# Mutations in a nanobody designed against a minor tail protein

## The starting design

The starting design is a nanobody (VHH) that sits against a largely helical surface of its target, a minor tail protein, using all three CDR loops and part of its framework. All structures and binding outcomes here come from computation, not measurement.

Target sequence: MAEPTNPVEIESRIRDVVSYIAKGSAVVRNARDEYLAAKRKYQLALATKRQECSGSRSDREDMALIANAELWEQMDTSEVTMKYAQDKKDDLEKELSGLQTSARLIMQEYNVSGR

Starting nanobody: QVQLQESGGGLVQAGGSLRLSCAASGNTSNIKAMGWYRQAPGKERELVASITSRDNTYYADSVKGRFTISRDNAKNTVYLQMNSLKPEDTAVYYCAALYIDYSPRVPPRDRIKPYWGQGTQVTVSS

Here is the predicted structure of the unmutated complex.
Amino acid sequence: MAEPTNPVEIESRIRDVVSYIAKGSAVVRNARDEYLAAKRKYQLALATKRQECSGSRSDREDMALIANAELWEQMDTSEVTMKYAQDKKDDLEKELSGLQTSARLIMQEYNVSGR
Amino acid sequence: QVQLQESGGGLVQAGGSLRLSCAASGNTSNIKAMGWYRQAPGKERELVASITSRDNTYYADSVKGRFTISRDNAKNTVYLQMNSLKPEDTAVYYCAALYIDYSPRVPPRDRIKPYWGQGTQVTVSS
């Protein structure tokens, strides 16, 4: 992506990136909610299955884990989705920080040349 | 790291029997449990039977007394003997294995990993 070279271009890009961050915040929130719901469902299913199983503690744990393999997959997938959404938003925040630094330096030069 | 190959599905009349097999290959020493799931059209995948490495078994209420899970450690194979089959047993049957990865670089939350076979169709005609 081409970097802005004047104050108007920098301001426009900052405005765009701030908008994208705001939209990204909702995406991350929704993905986090889905992950937490899947996690709660999985943890409850494990606890329930452990109570239904007999045998040693290790056997009951293994039985509960294999019985909930489908829910584990659902939880794992939703966690990956959440991390991806967070990583994308973090990248935009780093871009914003870089744009703000550039804006400060360019306005410094602009102010010196104007007076 | 683990591959699962199912066999033994097919078409059978109500009241009949089938025996499903699931052969595990790869790093099988870290398999802690194996089981059979099934998915009928329009339904969620459900656990049918499972067996741990210490031969503790579990059966869904809908199959108790009719199905038997067993394993042959020498062949790394798990079997599901299905007797007195009903049309309601019609589904794709999936083998599942609970694998635990003890590799030092694997985070604890990723250490447990289920593996799945590709499924075998069981059809029970009335």

Numbering is sequential along each chain and follows no antibody scheme. Residues belong to the nanobody unless assigned to the target.

At the center of the interface, Ala33, Leu47 and Leu98 cover a nonpolar stretch formed by target Leu65, Ile66 and Ala67, while Tyr37 hydrogen-bonds to the target backbone. Around this patch the target is acidic, and Arg54, Arg45 and Arg109 form salt bridges with its Asp59, Glu70 and Glu79, respectively. Each variant is made from and compared with the template, the best design so far.

## K32L/Y58F

Lys32 in CDR1 rests against target Asp62, and Tyr58 in CDR2 hydrogen-bonds to target Lys49 and touches target Met63. With both mutated, predicted affinity decreases sharply, and no reliable binding pose emerges. Losing the positive charge, the hydroxyl or both may be responsible.

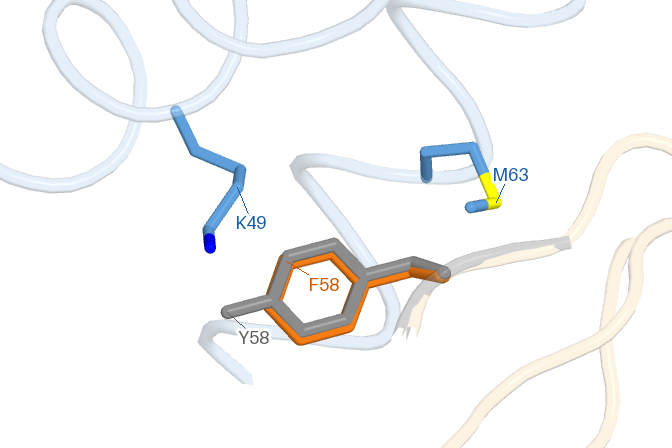
Y58F overlaid on the template's pose near target Lys49 and Met63, with the old side chain gray, the new one orange and target residues blue. In every panel, a dashed line is a polar contact in that particular model; the text goes by what most predictions agree on, which may be fewer bonds.

## P114D

Pro114 in CDR3 lies against target Ala69, Trp72 and Glu73. Aspartate is predicted to destabilize the complex severely, leaving the pose uncertain. A carboxylate probably fits poorly on a partly nonpolar surface that already bears a negative charge.

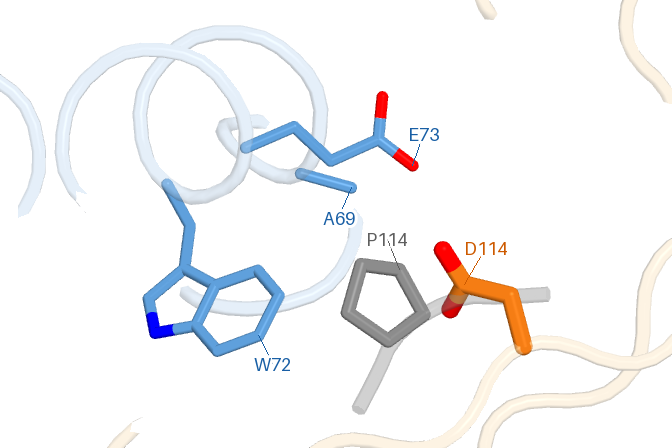
P114D beside target Ala69, Trp72 and Glu73.

## K32R

Arginine replaces the CDR1 lysine that touches target Asp62. Computed binding goes up, and this variant becomes the template. Arg32 keeps that contact, adds a salt bridge to the same aspartate and hydrogen-bonds to target Ser58, plausibly because its broad guanidinium group can reach both. Elsewhere, Arg109 pairs with target Asp76 and escapes the like charge of target Lys83.

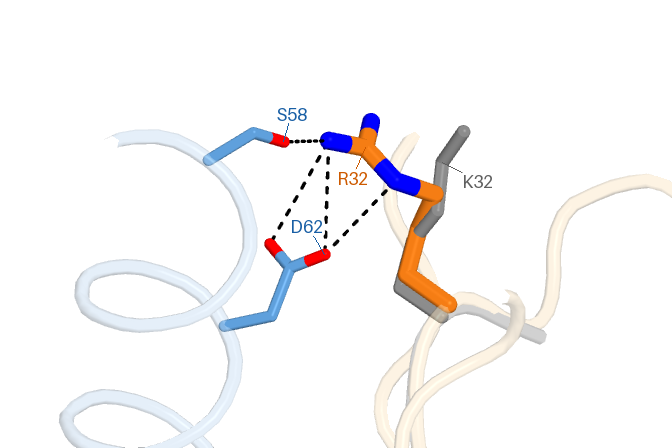
K32R with target Ser58 and Asp62.

## R54Y/K113I

Arg54 in CDR2 leans on target Asp59, while Lys113 in CDR3 only grazes target Trp72. The double mutant is inferior by the score. Tyr54 still meets target Asp59, but Ile113 has no lasting partner. Although Trp116 gains contact with target Glu70, Tyr58 loses target Met63 and Arg109 loses target Asp76. Removing two positive charges near an acidic surface may account for the decline.

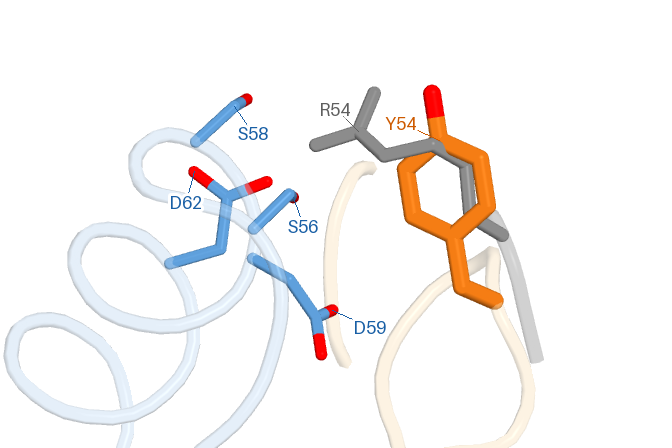
R54Y among target Ser56, Ser58, Asp59 and Asp62.

## I100R

Ile100 in CDR3 makes only glancing contact with target Asp62 and Leu65. Arginine here is expected to help, and the mutation is carried forward. The contacts do not explain the gain: Arg100 holds no steady contact in this model, and the bridge from Arg109 to target Asp76 is lost.

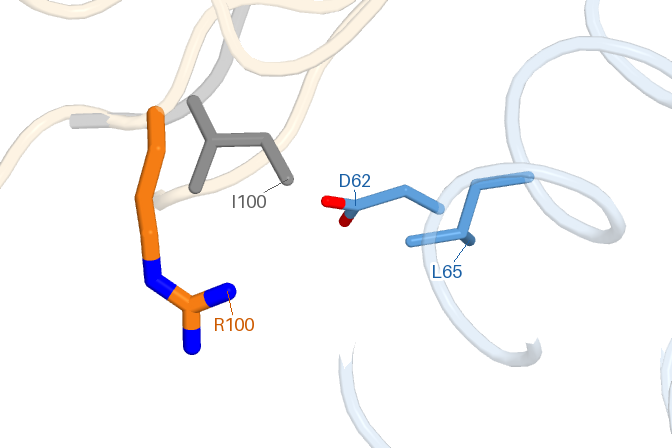
I100R near target Asp62 and Leu65.

## G35L

Gly35 in CDR1 sits just within reach of target Ile66. Computed binding goes down steeply with leucine, and the nanobody cannot be placed with confidence. The likely cause is crowding, since glycine's lack of a side chain lets the target helix approach closely.

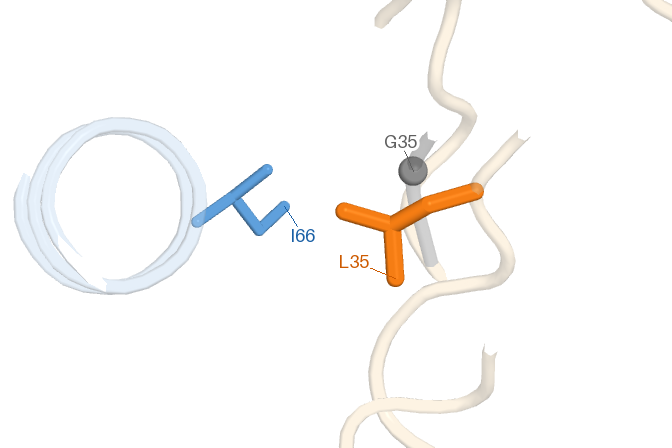
G35L next to target Ile66.

## G35F/I112M

Phenylalanine replaces Gly35 near target Ile66, and methionine replaces Ile112, a CDR3 residue resting on target Leu65. Together they are expected to hurt badly, and no dependable pose results. This agrees with a shortage of room at position 35, though the effect of Met112 cannot be separated.

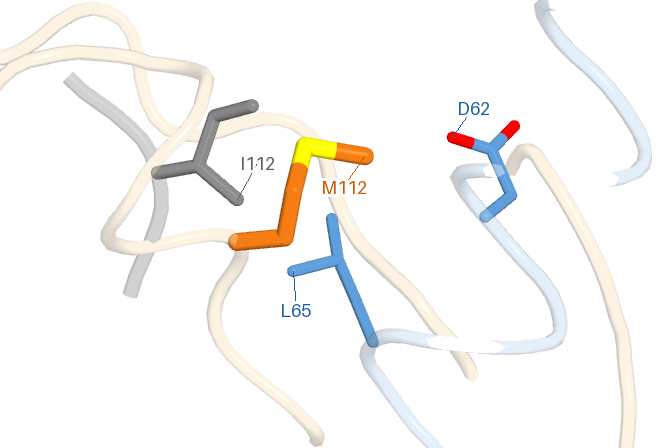
I112M with target Asp62 and Leu65.

## L98F/I112L

In CDR3, Leu98 contacts target Asp62, Leu65 and Ile66, and Ile112 shares target Leu65. Predicted affinity is essentially unchanged, so the template stays. Phe98 trades target Asp62 for target Ala69 and Trp72, Leu112 adds a backbone hydrogen bond to that tryptophan, and Arg109 regains target Asp76. This region seems to accept alternative hydrophobic shapes.

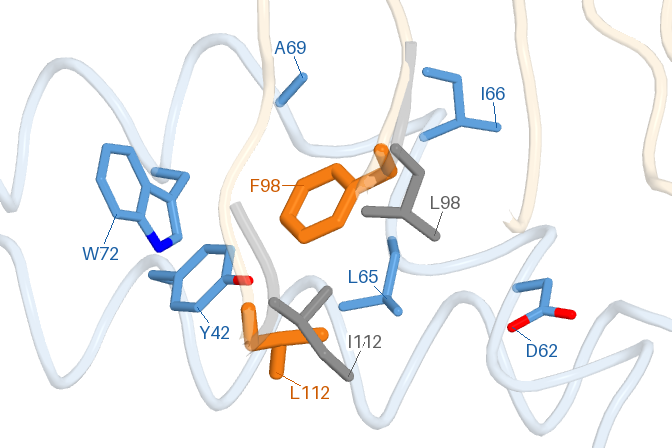
L98F/I112L amid target Tyr42, Asp62, Leu65, Ile66, Ala69 and Trp72.

## A96R/R109I

Two CDR3 residues with marginal contacts change: Ala96 near target Ile66, and Arg109 near target Glu79. The variant is far inferior by the score and has no credible pose. Arg96 may force bulk and charge into the nonpolar center, while Ile109 gives up a charge suited to the acidic rim.

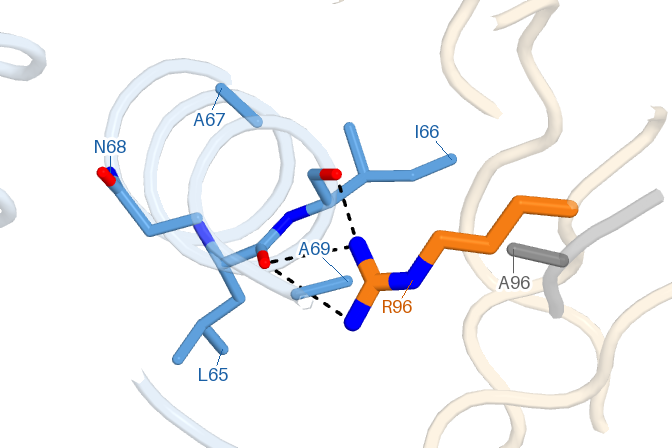
A96R alongside target Leu65, Ile66, Ala67, Asn68 and Ala69.

## N56L

Asn56 in CDR2 brushes target Ser54, Asp59 and Met63. Leucine leaves computed binding about level and is not kept. It settles against target Met63, but target Asp59 loses its hydrogen bond with Thr52 and its packing with Arg54, so the changes may cancel.

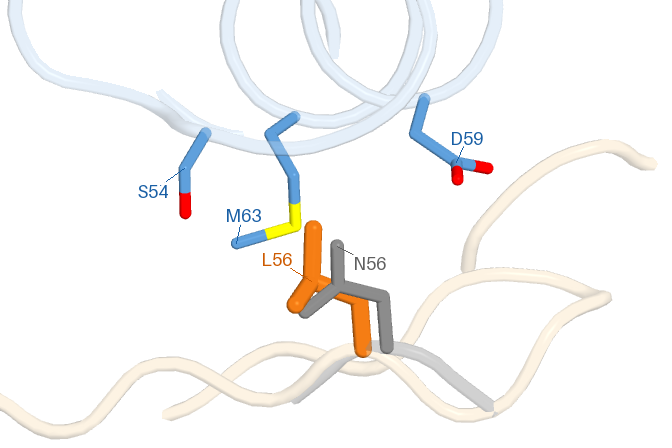
N56L with target Ser54, Asp59 and Met63.

## R32T/T52F

Arg32 engages target Ser58 and Asp62, while Thr52 in CDR2 hydrogen-bonds to target Asp59 and touches target Met63. Replacing both is predicted to destabilize the complex greatly, and the pose is unresolved. Threonine cannot form the salt bridge, and phenylalanine is bulky and lacks a hydroxyl, so either could contribute.

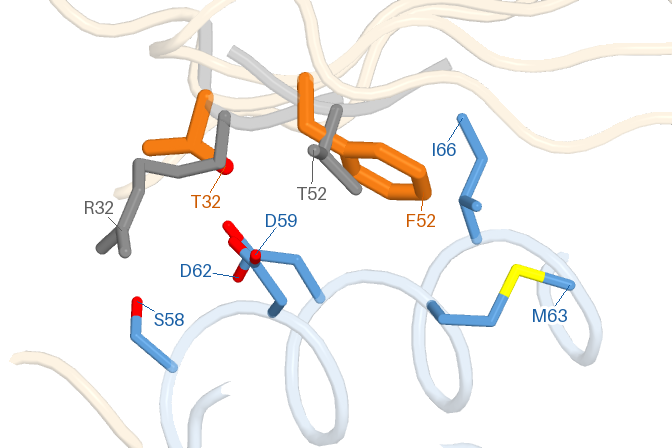
R32T/T52F facing target Ser58, Asp59, Asp62, Met63 and Ile66.

## A33M/S50G

Ala33 in CDR1 and Ser50 in CDR2 both press against target Ile66. Predicted affinity decreases dramatically, with no trustworthy pose. Methionine may overfill the space around this isoleucine, while glycine removes a side chain that lines it.

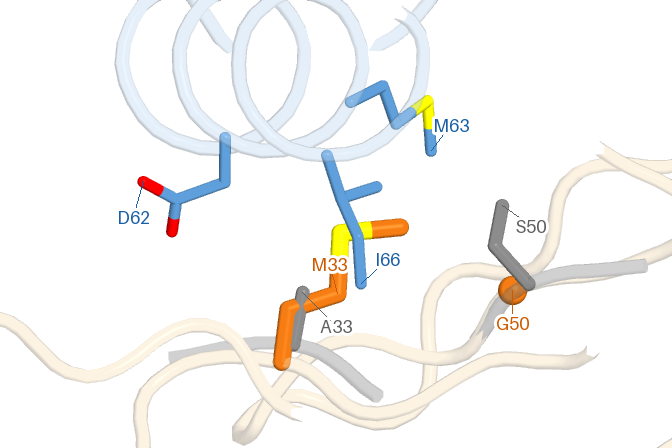
A33M/S50G near target Asp62, Met63 and Ile66.

## N56K

Lysine replaces Asn56, which lightly touches target Ser54, Asp59 and Met63. The variant is comparable by the score, and the template is retained. Lys56 hydrogen-bonds to the serine and lies against the other two, and Arg109 recovers its bridge to target Asp76. These contacts may only repay the cost of ordering flexible, charged side chains.

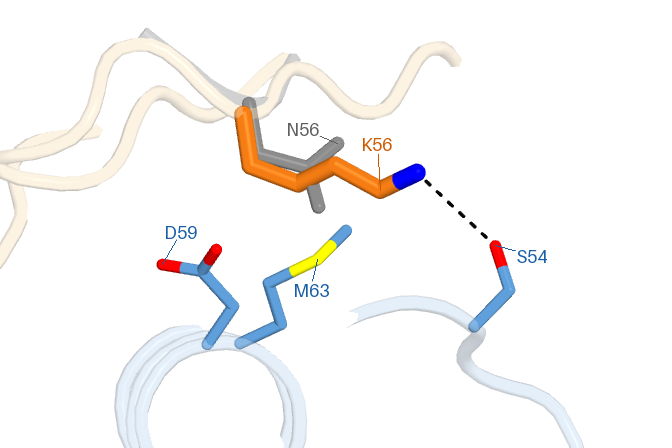
N56K beside target Ser54, Asp59 and Met63.

## Y102R/P114Y

In CDR3, Tyr102 has no consistent target contact, and Pro114 sits on target Ala69 and Trp72. Predicted affinity increases, and both mutations enter the template.

Arg102 hydrogen-bonds to target Ser58. Tyr114 covers target Leu65, Ala69 and Trp72 and hydrogen-bonds to the backbone of that leucine. Asn56, Arg109 and Ile112 gain contacts with target Asp59, Asp76 and Trp72, respectively, while Tyr37 lets go of target Ala69. Broader packing and the new polar contacts are plausible causes, but this variant alone cannot divide the credit.

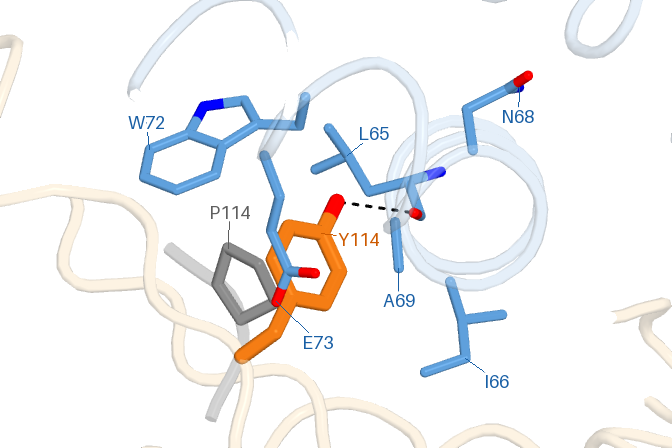
P114Y among target Leu65, Ile66, Asn68, Ala69, Trp72 and Glu73.

## T52S/T57S

In CDR2, Thr52 hydrogen-bonds to target Asp59 and rests on both it and target Met63, which Thr57 only skims. Computed binding holds about steady, and the template stands. Ser52 preserves the hydrogen bond and the methionine contact, and Ser57 remains peripheral, suggesting that the two methyl groups are dispensable.

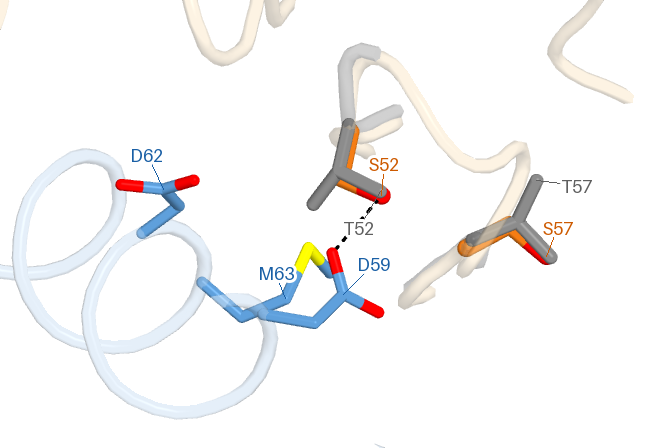
T52S/T57S with target Asp59, Asp62 and Met63.

## R102I

Arg102 donates a hydrogen bond to target Ser58. Isoleucine is expected neither to help nor to hurt, and it is not adopted. Ile102 finds no stable partner, so that bond appears to matter little. This points toward Tyr114 as the source of the gain from Y102R/P114Y, although a benefit from removing Tyr102 remains possible.

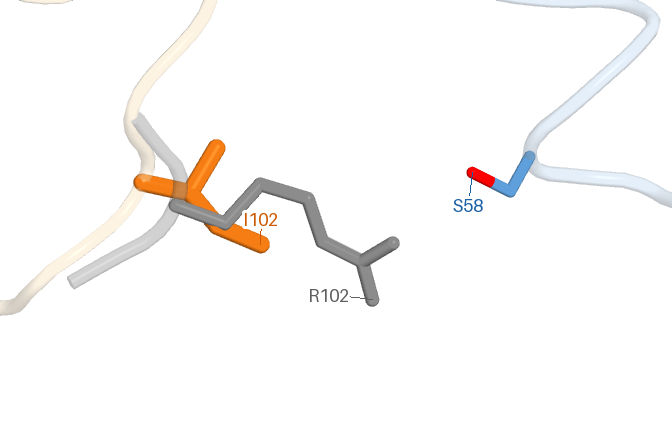
R102I near target Ser58.

## R100L

In the current template, Arg100 lies against target Glu61 and forms a salt bridge with target Asp62. Predicted affinity hardly moves with leucine, so arginine stays. Leu100 only grazes target Asp62 and Leu65, while Tyr58 gains a hydrogen bond to target Lys49 and Ser50 and Asn56 lose contacts. The salt bridge seems unnecessary in this background.

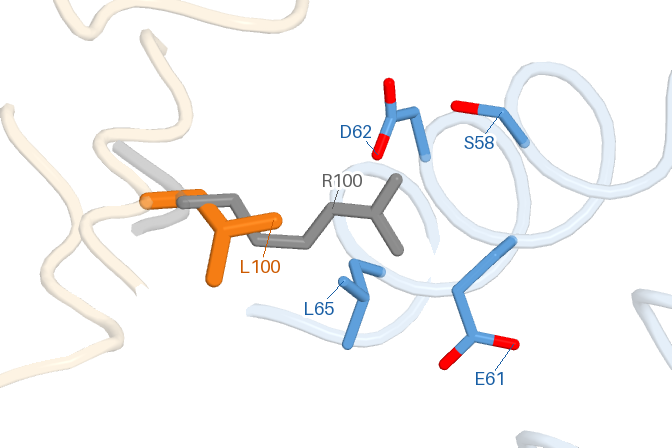
R100L with target Ser58, Glu61, Asp62 and Leu65.

## Y114W

Tyr114 spans target Leu65, Ala69 and Trp72 and hydrogen-bonds to the leucine's backbone. With tryptophan, computed binding goes down, and tyrosine is retained. Trp114 covers the same residues without the hydrogen bond, suggesting that tyrosine's hydroxyl or its fit matters more than extra aromatic area.

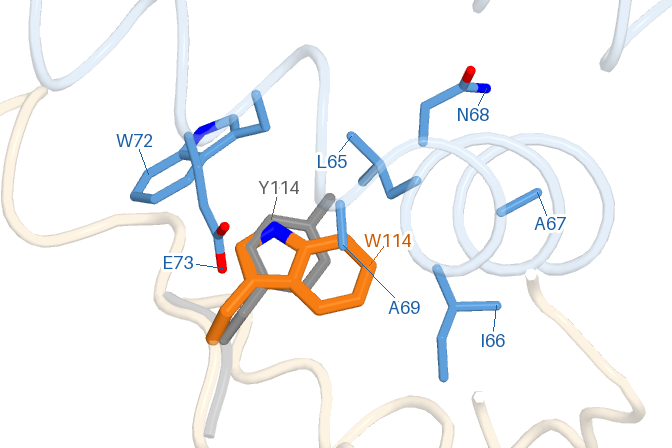
Y114W against target Leu65, Ile66, Ala67, Asn68, Ala69, Trp72 and Glu73.

## K32R/I100R/Y102R/P114Y

The best design overall carries these four mutations. It is far superior to the start by the score, and its interface is predicted with moderate confidence.

Final nanobody: QVQLQESGGGLVQAGGSLRLSCAASGNTSNIRAMGWYRQAPGKERELVASITSRDNTYYADSVKGRFTISRDNAKNTVYLQMNSLKPEDTAVYYCAALYRDRSPRVPPRDRIKYYWGQGTQVTVSS

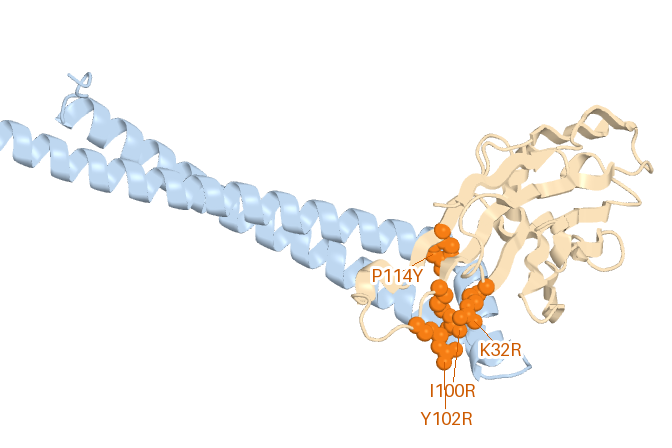
The final complex, with the target pale blue, the nanobody pale orange and the side chains that differ from the start as orange spheres.

## What this target wants from a binder

The predictions favor a close fit around target Ile66, lined by small residues at nanobody positions 33, 35, 50 and 96, with Tyr37 bonding to the target backbone. Beside this center, target Leu65, Ala69 and Trp72 suit hydrophobic side chains at 98 and 112 and a tyrosine at 114, which offers both a ring and a hydrogen bond.

Along the acidic rim, the models favor arginine at 32 facing target Asp62, and they accept either threonine or serine at 52 facing target Asp59. Arg54 and Arg109 complement the same rim, though neither is tested alone. Positions 56, 100 and 102 tolerate both the basic and the aliphatic residues tried in the later templates.

The predictions argue against bulk near target Ile66, especially at 35, and against aspartate or tryptophan at 114. Paired mutations that strip positive charge from 32, 54 or 109 are also disfavored.